The target was a tellurite resistance TerB family protein from unclassified Phenylobacterium; the sequence used may be only one domain of it.

Target sequence: MSSVLSLRRPIRATGRAEQPLRRTPESGRALAAACAIVAGADGWPTDDERRQMVERLRLLADSTRLDLEHVVRAFDRFLNALIEDPETAEPVCMALIARLRSDPGQARALLQACNAVAMADGGYDEAERQAVRRICRAVGVSAEEVGVADAP

The starting design was a 94-residue minibinder built from four helices.

Starting sequence: SKLEKIRKLIKRLIELIEEAGENDDDEDEEINEEMIEVVKELLKEVEESGLLDEEIEELYKEAIEKLKDEDEDMFEALYEFIKAIKERIEEAEQ

Predicted complex (target, then binder):
């Protein structure tokens, strides 16, 4: 009877005391880039889907005290760039993300923030999970640690 | 051809951007120096192909400045520089 409720808890228990994403332009760009890559992973979002992600980004930026306008503008720019020229834009987005690699706490904070924005509606599909795994590799974080792994 | 040389340089620059993102060692200074050299060669080839304009020249200056300073904005500056050049190539081939 409680077997469904006894499904293992998300890995967030290991990150209980995790720090919020730092309030810097660099962190905002990394978050915007990560969200844009995930948003585009399974096909380009409709205008409504894009608007919903911007709303979640606004809510997250407000609660983390990131510069809201900077982050939203960056997300729009990166998503447009990924639509127009993914061959050029994707490496640029990944490079911005990878800059957080030197600070593991911030790398985890980035992925948790990205999940809050991009993982609406009950989880990621396979293309989105692959995009998240790529981001995790770029910043040196295990996807399992941030509760995104498609566990074996 | 001249446009093909430009495309090869763009591919090389994208490869260097990927290297800067994928490796976590203290290689950033050497990679930035190599990116500077590729950006300079790219501008030369764009000029020799008759595609240079004020916008590309401004984007070049910003990219070089950001690369030399290891400025956090260098990747976006590189994207805009590459995009502007790709747009001119597309126009020239139409």
């Amino acid at each position: 009877m409680s077997s469904v409720l006894s499904l293992r808890r998300p890995i967030r228990a290991t990150g209980r005391a995790e720090q919020p994403l730092r309030r810097t332009p660099e962190s905002g760009r990394a978050l915007a880039a990560a969200c844009a890559i995930v948003a585009g992973a399974d096909g380009w979002p409709t205008d409504d889907e894009r608007r919903q992600m911007v709303e979640r980004l606004r809510l997250l930026a407000d609660s983390t005290r990131l510069d809201l306008e900077h982050v939203v503008r960056a997300f729009d720019r990166f998503l447009n760039a990924l639509i127009e020229d993914p061959e050029t834009a994707e490496p640029v987005c990944m490079a911005l993300i990878a800059r957080l690699r030197s600070d593991p706490g911030q790398a985890r904070a980035l992925l948790q923030a990205c999940n809050a924005v991009a993982m609406a509606d009950g989880g990621y599909d396979e293309a989105e999970r692959q995009a998240v795994r790529r981001i995790c590799r770029a910043v040196g974080v295990s996807a399992e640690e941030v509760g995104v792994a498609d566990a074996p | 051809s001249k446009l093909e040389k430009i495309r090869k340089l763009i591919k090389r620059l994208i490869e260097l951007i990927e290297e800067a993102g994928e490796n976590d060692d203290d290689e950033d200074e050497e990679i930035n120096e190599e990116m500077i050299e590729v950006v300079k060669e790219l501008l030369k080839e764009v000029e020799e192909s008759g595609l240079l304009d004020e916008e590309i020249e401004e984007l070049y200056k910003e990219a070089i400045e950001k690369l030399k300073d290891e400025d956090e904005d260098m990747f976006e500056a590189l994207y805009e520089f590459i995009k502007a050049i790709k747009e001119r190539i597309e126009e020239a081939e139409q």

All structures and outcomes reported here are computed, not measured: each effect on binding was judged from how a structure prediction model rated the interface.

In the starting model, the binder laid helices 1 and 4 across a mostly helical face of the target. From helix 1, I14 and I17 covered target residues T88, P91 and V92, and E18 also touched P91. Near the end of that helix, the backbones of G21 and N23 hydrogen-bonded to target R101. Helix 4 carried the rest. F75 rested on target A95, L96 and R99, Y79 sat among A81, T88, A89 and V92, and I82 touched T88. Around these lay charged contacts: binder E72 and D73 with target R29, E76 with R77, K83 with E84, and K86 with D85. E72 also sat close to target E26, which carries the same charge.

## Design 1: I17S

The modeled complex suggested that I17S, versus the current lead (here the starting design), loosened binding to the target by a large margin. I17 lay on the target-facing side of helix 1, its side chain against target P91 and V92. With serine there, the model no longer settled on a confident placement of the binder. Serine is small and polar, so it probably could not replace the greasy contact that isoleucine made. The starting design remained the current lead.

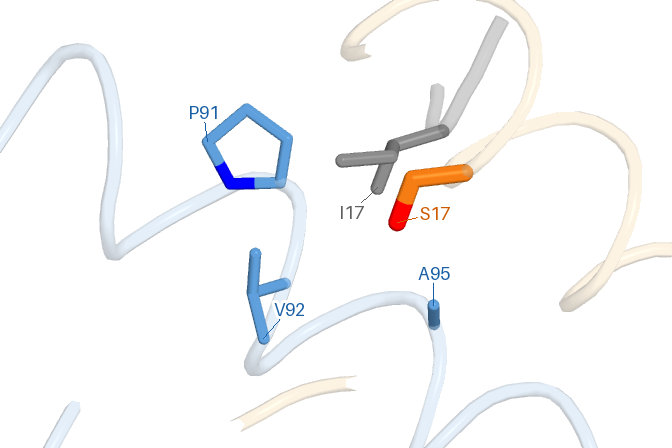
The I17S substitution, with the old side chain in gray, the new one in orange, and target residues P91, V92 and A95 in blue. Each close-up shows one of several predicted models, with close polar atoms joined by dashes; some don't hold up in repeat predictions, and the text doesn't count them.

## Design 2: I6A/L59N/E72M/E76D

Applied to the current lead, I6A/L59N/E72M/E76D was predicted to be roughly binding-neutral. I6 in helix 1 and L59 in helix 3 had no steady target contact before or after. In helix 4, E72 gave up its salt bridge with target R29, and M72 lay against E26 and R99 instead. D76 kept the salt bridge with R77 and the contact with F78, while binder D28 gained a salt bridge with R99. Gains and losses may have offset each other, but the four substitutions were not separated. The lead did not change.

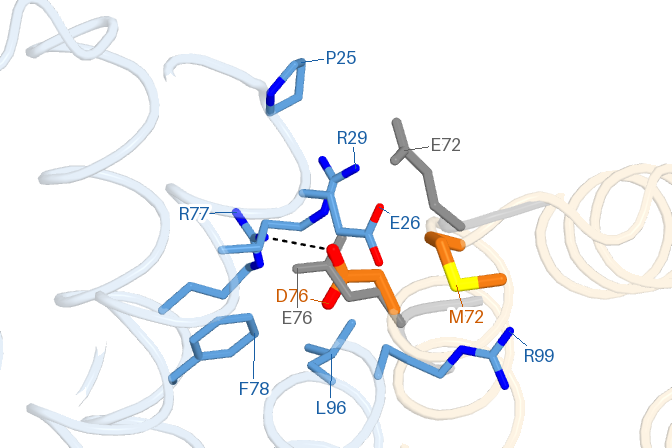
E72M and E76D, shown with target residues P25, E26, R29, R77, F78, L96 and R99.

## Design 3: D73L

What D73L did to binding, by prediction, was strengthen it. D73 sat in helix 4 and formed a salt bridge with target R29. L73 gave up that charge pairing but lay against the same arginine. An arginine side chain has a long carbon stretch as well as a charged end, so a hydrophobic partner is plausible here, and this contact may have been worth more than the salt bridge it replaced. D73L was carried forward as the current lead.

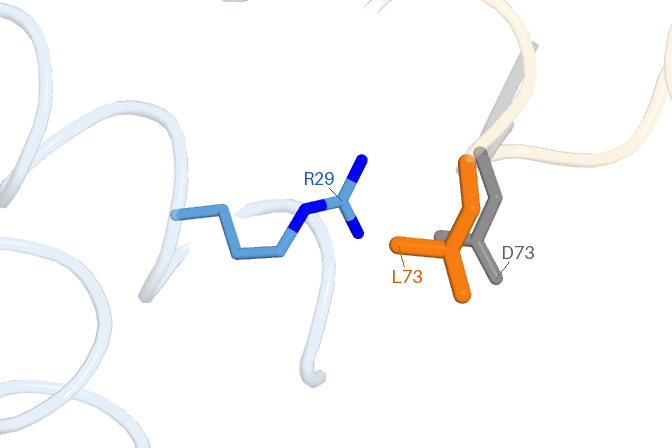
The D73L substitution beside target residue R29.

## Design 4: I17W

The modeled complex suggested that I17W, versus the current lead, greatly loosened binding to the target. W17 still made hydrophobic contact, now with target T88 and V92, but the contact with P91 was gone. Nearby, I14 lost its contact with T88, and the N23 backbone lost its hydrogen bond to R101. Tryptophan is much larger than isoleucine, and its bulk probably disturbed the neighboring contacts. The lead stayed as it was.

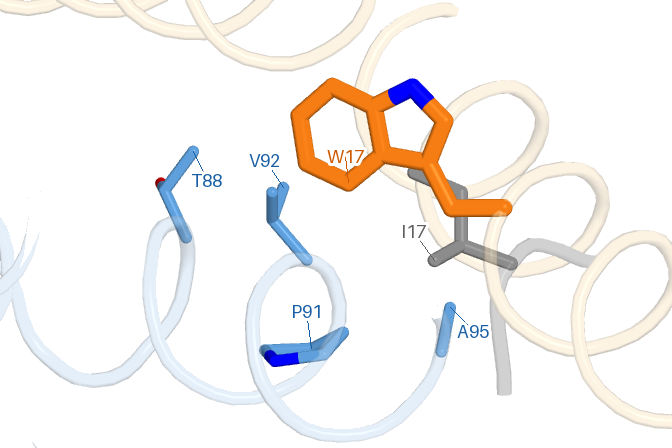
The I17W substitution, with target residues T88, P91, V92 and A95.

## Design 5: G21E

Applied to the current lead, G21E was predicted to disfavor binding strongly. G21 lay near the end of helix 1, where its backbone hydrogen-bonded to target R101. E21 had no steady contact with the target, and the whole binder shifted in the model. Glycine has no side chain, so the likeliest problem was a lack of room for a long one. The negative charge brought no visible pairing with R101. G21 was retained.

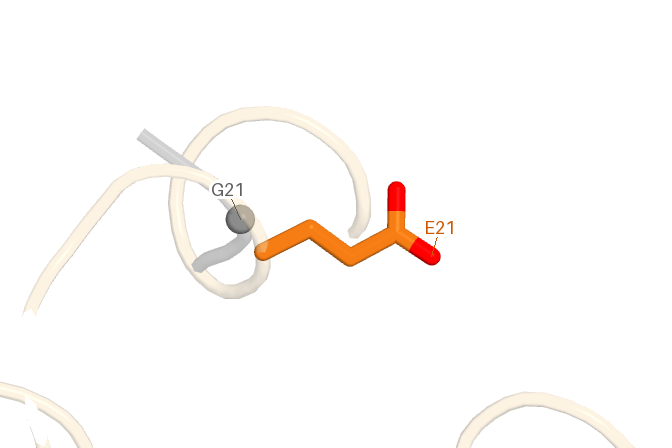
The G21E substitution, with the old binder laid onto the new pose and no target residue close enough to be drawn.

## Design 6: F75L

What F75L did to binding was, by prediction, leave it about as it was. F75 sat in the middle of the helix 4 contact, against target A95, L96 and R99. L75 kept A95 and L96 but lost R99. Elsewhere, the E72 backbone gained a hydrogen bond to R99, and Y79 lost its contact with V92. Leucine is also hydrophobic, which probably explains why it was tolerated. The lead kept F75.

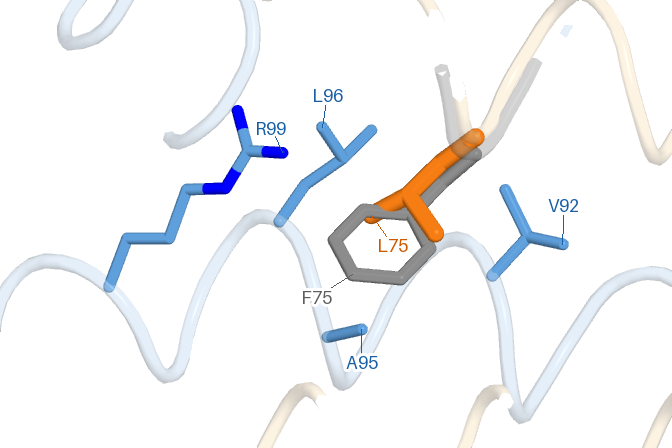
The F75L substitution, with target residues V92, A95, L96 and R99.

## Design 7: E76K

The modeled complex suggested that E76K, versus the current lead, loosened binding to the target by a wide margin. In this lead, E76 in helix 4 formed salt bridges with both target R29 and R77, and its side chain also lay against F78 and L96. K76 lost all of these and ended up close to R77. Lysine and arginine are both positively charged, so attraction was probably replaced by repulsion. E76 stayed in the lead.

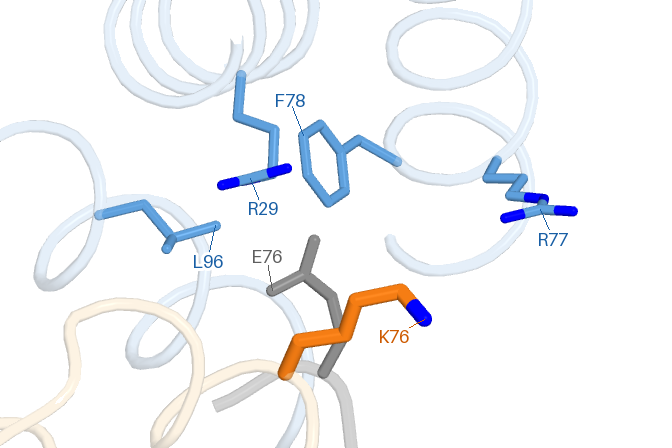
The E76K substitution, with target residues R29, R77, F78 and L96.

## Design 8: I6M

Applied to the current lead, I6M was predicted to favor binding. Position 6, early in helix 1, had no steady contact with the target as isoleucine or as methionine. The contacts therefore do not explain the gain, and any effect would have to be indirect. I6M joined D73L in the new current lead.

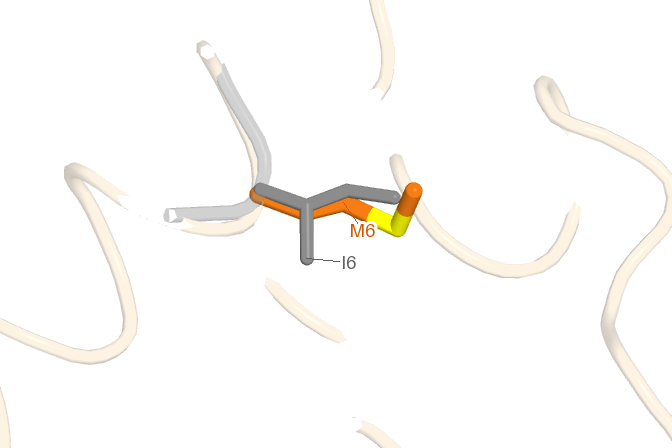
The I6M substitution, with no target residue close enough to be drawn.

## Design 9: D28L

What D28L did to binding was, by prediction, leave it nearly unchanged. D28 in helix 2 had no steady target contact, and L28 reached target R99 only marginally. Around it, the backbones of A20 and N23 gained hydrogen bonds to R99, and D25 gained a salt bridge with the same residue, while I17 lost its contact with P91. The new contacts at R99 may have been offset by that loss. The lead kept D28.

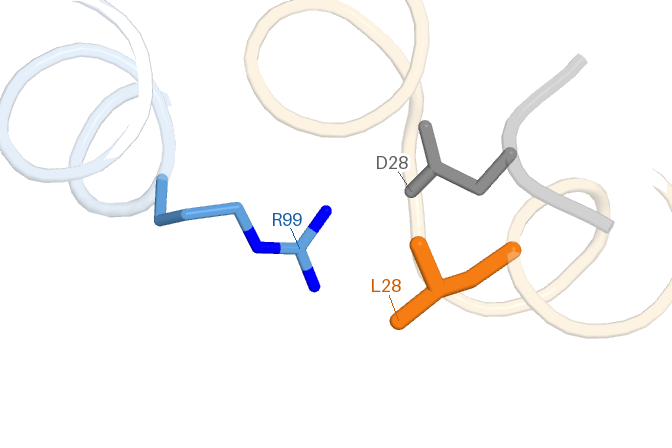
The D28L substitution beside target residue R99.

## Design 10: E76D

The modeled complex suggested that E76D, versus the current lead, loosened binding to the target severely. D76 kept the salt bridges with target R29 and R77 but lost the contacts with F78 and L96. E72 also lost both its salt bridge and its side-chain contact with R29, although F75 gained a contact with R99. Aspartate carries the same charge on a shorter side chain, so reach probably mattered as well as charge. The same substitution had been tolerated in design 2, but in a different lead and alongside three others. The lead was not altered.

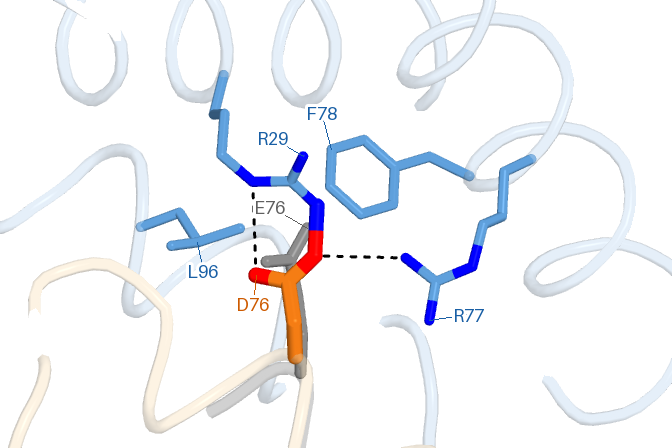
The E76D substitution, with target residues R29, R77, F78 and L96.

## Design 11: D25E

Applied to the current lead, D25E was predicted to be close to binding-neutral. D25, at the start of helix 2, made only slight contact with target S102. The longer E25 formed a hydrogen bond to S102. One added polar contact at this spot apparently counted for little. D25 was kept.

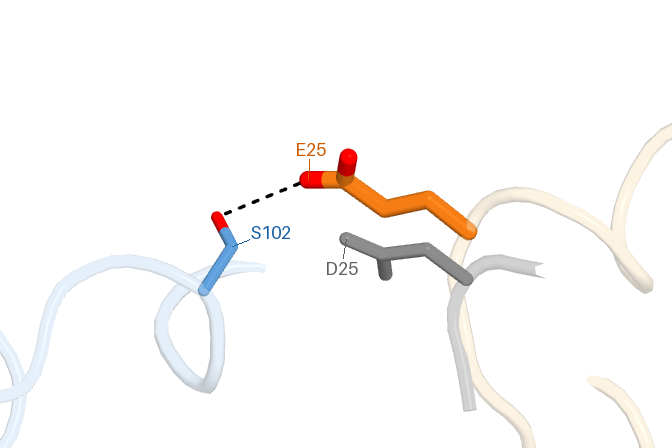
The D25E substitution beside target residue S102.

## Design 12: I82Y

What I82Y did to binding, by prediction, was weaken it. I82 sat in helix 4 against target T88. Y82 kept that contact and added a hydrogen bond to the T88 backbone. Other contacts changed, however: I17 lost P91, E76 lost its salt bridge with R77, and K86 lost its hydrogen bond to T88, though F75 gained R99. The larger tyrosine may have crowded its surroundings, costing more than its own contact gained. The lead retained I82.

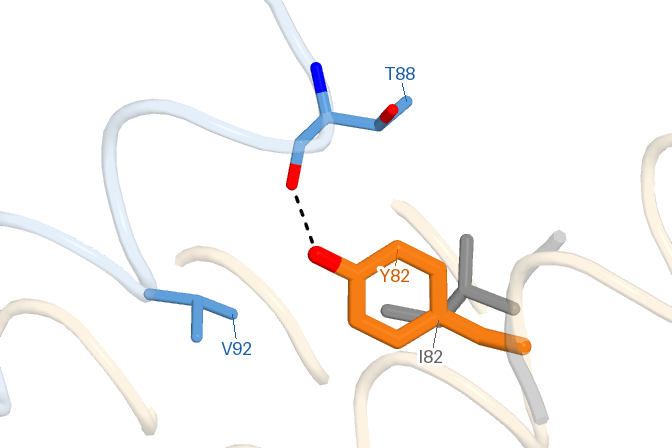
The I82Y substitution, with target residues T88 and V92.

## Design 13: N23A

The modeled complex suggested that N23A, versus the current lead, made little difference to binding to the target. N23, in the loop after helix 1, now touched target R101 only lightly, and A23 had no steady contact. The A20 backbone and D28 gained contacts with R99, while I17 lost P91 and E76 lost its salt bridge with R77. Since the asparagine side chain had contributed little, its removal was probably cheap. N23 stayed for the time being.

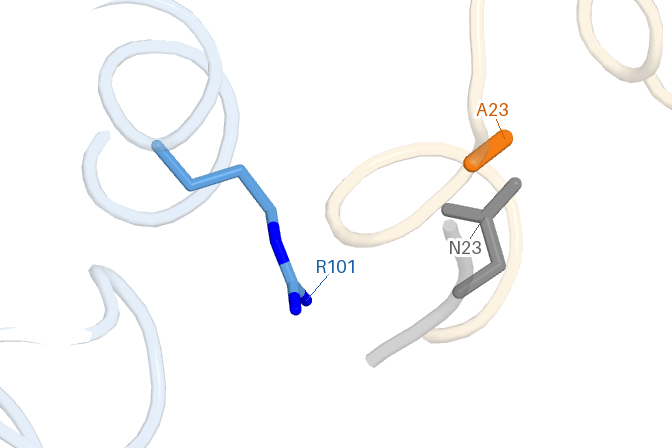
The N23A substitution beside target residue R101.

## Design 14: K86R

Applied to the current lead, K86R was predicted to disfavor binding. K86, toward the end of helix 4, formed salt bridges with target D85 and E87 and a hydrogen bond to T88. R86 kept all three, and salt bridges from D25 and D28 to R99 appeared. However, I14 lost T88 and I17 lost P91. The direct contacts at position 86 do not explain the decline, and the losses in helix 1 are only a possible cause. The lead kept K86.

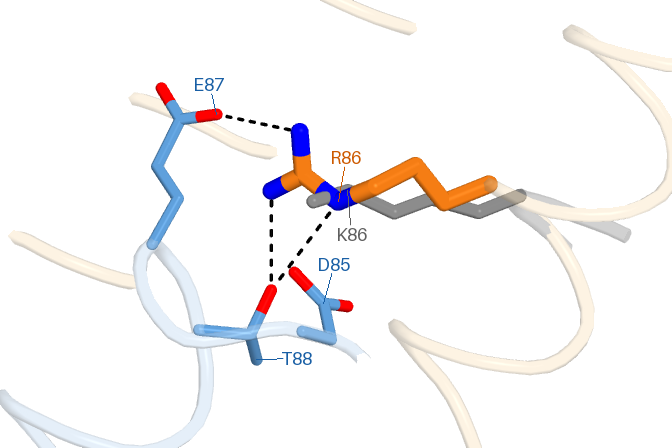
The K86R substitution, with target residues D85, E87 and T88.

## Design 15: E76N

What E76N did to binding, by prediction, was weaken it greatly. In place of the salt bridges with target R29 and R77, N76 made only marginal contact with R29, F78, V92 and L96. Asparagine is polar but uncharged, so it could not pair with the two arginines as glutamate did. E76 remained in the lead.

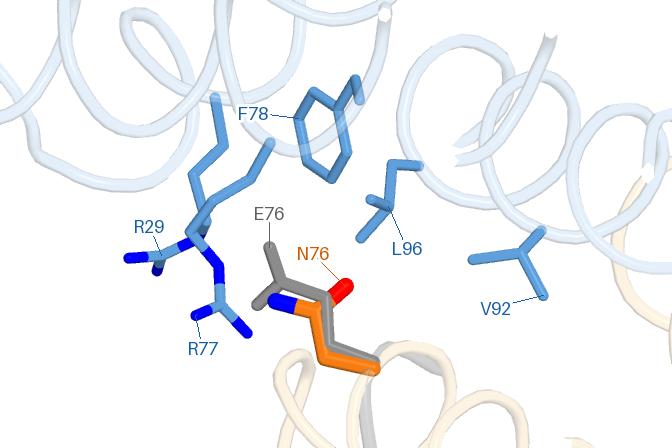
The E76N substitution, with target residues R29, R77, F78, V92 and L96.

## Design 16: E18V/N23A/D28L/E72F

The modeled complex suggested that E18V/N23A/D28L/E72F, versus the current lead, tightened binding to the target. In helix 4, F72 replaced a glutamate that had paired with target R29 but sat close to E26, and it lay against P25, E26 and R29. The backbones of A20 and A23 gained hydrogen bonds to R99, and F75 regained contact with that residue. V18 and L28 touched the target only marginally, and I17 lost P91. N23A and D28L had each looked neutral alone, while E18V and E72F were never tested singly, so the gain belongs to the set. Removing the like charge near E26 is one plausible contributor. All four substitutions entered the new current lead.

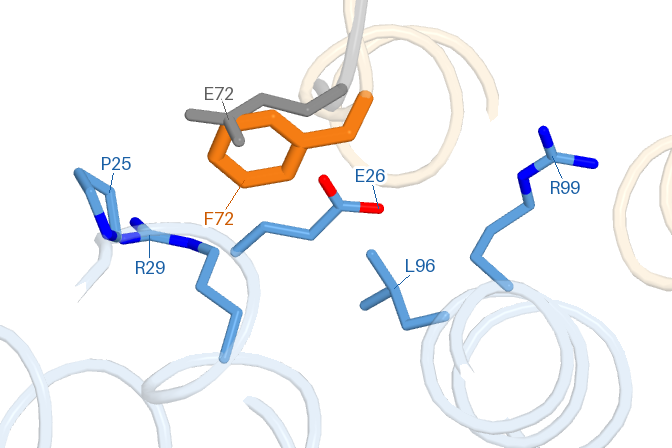
The E72F substitution, with target residues P25, E26, R29, L96 and R99.

## Design 17: F75H

Applied to the current lead, F75H was predicted to disfavor binding. H75 still lay against target A95 and L96 but lost R99, and the backbone hydrogen bonds from A20 and A23 to R99 disappeared. I17 regained P91, F72 reached R99, and E80 formed a salt bridge with R77, yet the prediction still fell. Histidine is more polar than phenylalanine or leucine, so it probably suited this hydrophobic patch less well. F75 was kept.

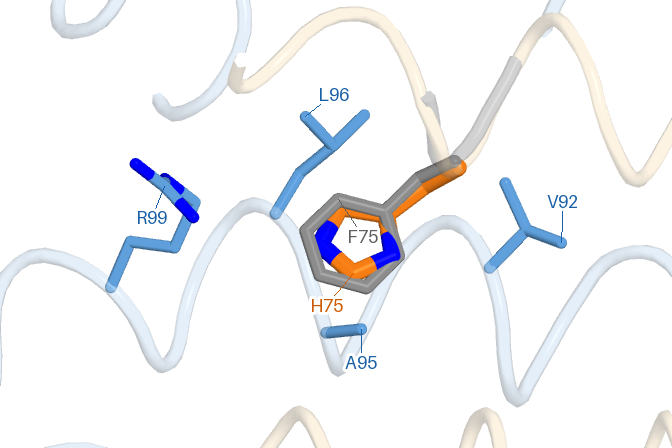
The F75H substitution, with target residues V92, A95, L96 and R99.

## Overall best design

The lead from design 16 was the overall best, and it was predicted to bind far better than the starting design. It carried I6M, E18V, N23A, D28L, E72F and D73L.

Final sequence: SKLEKMRKLIKRLIELIVEAGEADDDELEEINEEMIEVVKELLKEVEESGLLDEEIEELYKEAIEKLKDEDFLMFEALYEFIKAIKERIEEAEQ

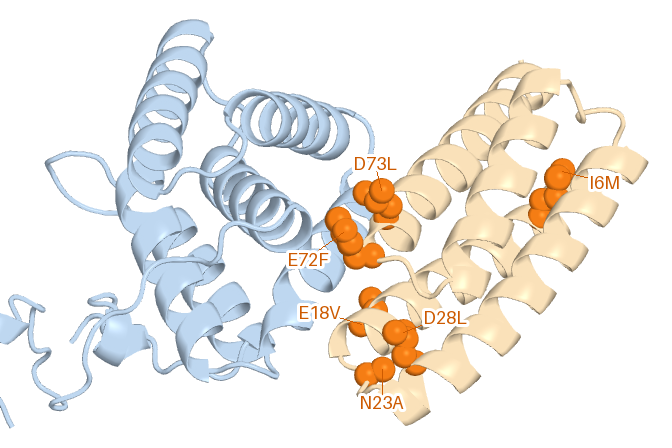
The whole final complex, with the target in pale blue, the binder in pale orange, and the side chains that differ from the start as orange spheres.

## What this target wants from a binder

The predictions favored a hydrophobic core flanked by well-placed charges. At position 17, facing target P91 and V92, they favored a mid-sized hydrophobic side chain: serine and tryptophan both fared much worse than isoleucine. Position 75, against A95 and L96, called for a hydrophobic residue. Phenylalanine and leucine scored alike there, while histidine fell behind. At position 82, isoleucine was preferred to the bulkier tyrosine, despite tyrosine's extra hydrogen bond.

Position 76 favored glutamate, which combined negative charge toward target R29 and R77 with enough length to touch F78. Lysine, asparagine and aspartate each did much worse as single substitutions, although aspartate was tolerated within one combined design. Position 86 favored lysine near D85 and T88, for reasons the contacts leave open.

Beside R29, leucine at position 73 was preferred to aspartate. Phenylalanine at position 72 may help in the same area, but it was only tested in combination. Position 21 should stay glycine where the backbone comes close to the target, since glutamate there shifted the binder. Positions 23, 25 and 28 tolerated the single changes tried. Methionine at position 6 was favored without a visible cause. I14, Y79 and K83 also contributed contacts in the final model but were never varied, so their preferences remain untested.

The main things to avoid are positive charge facing R29 and R77, polar or oversized residues in the hydrophobic core, and a long side chain at position 21.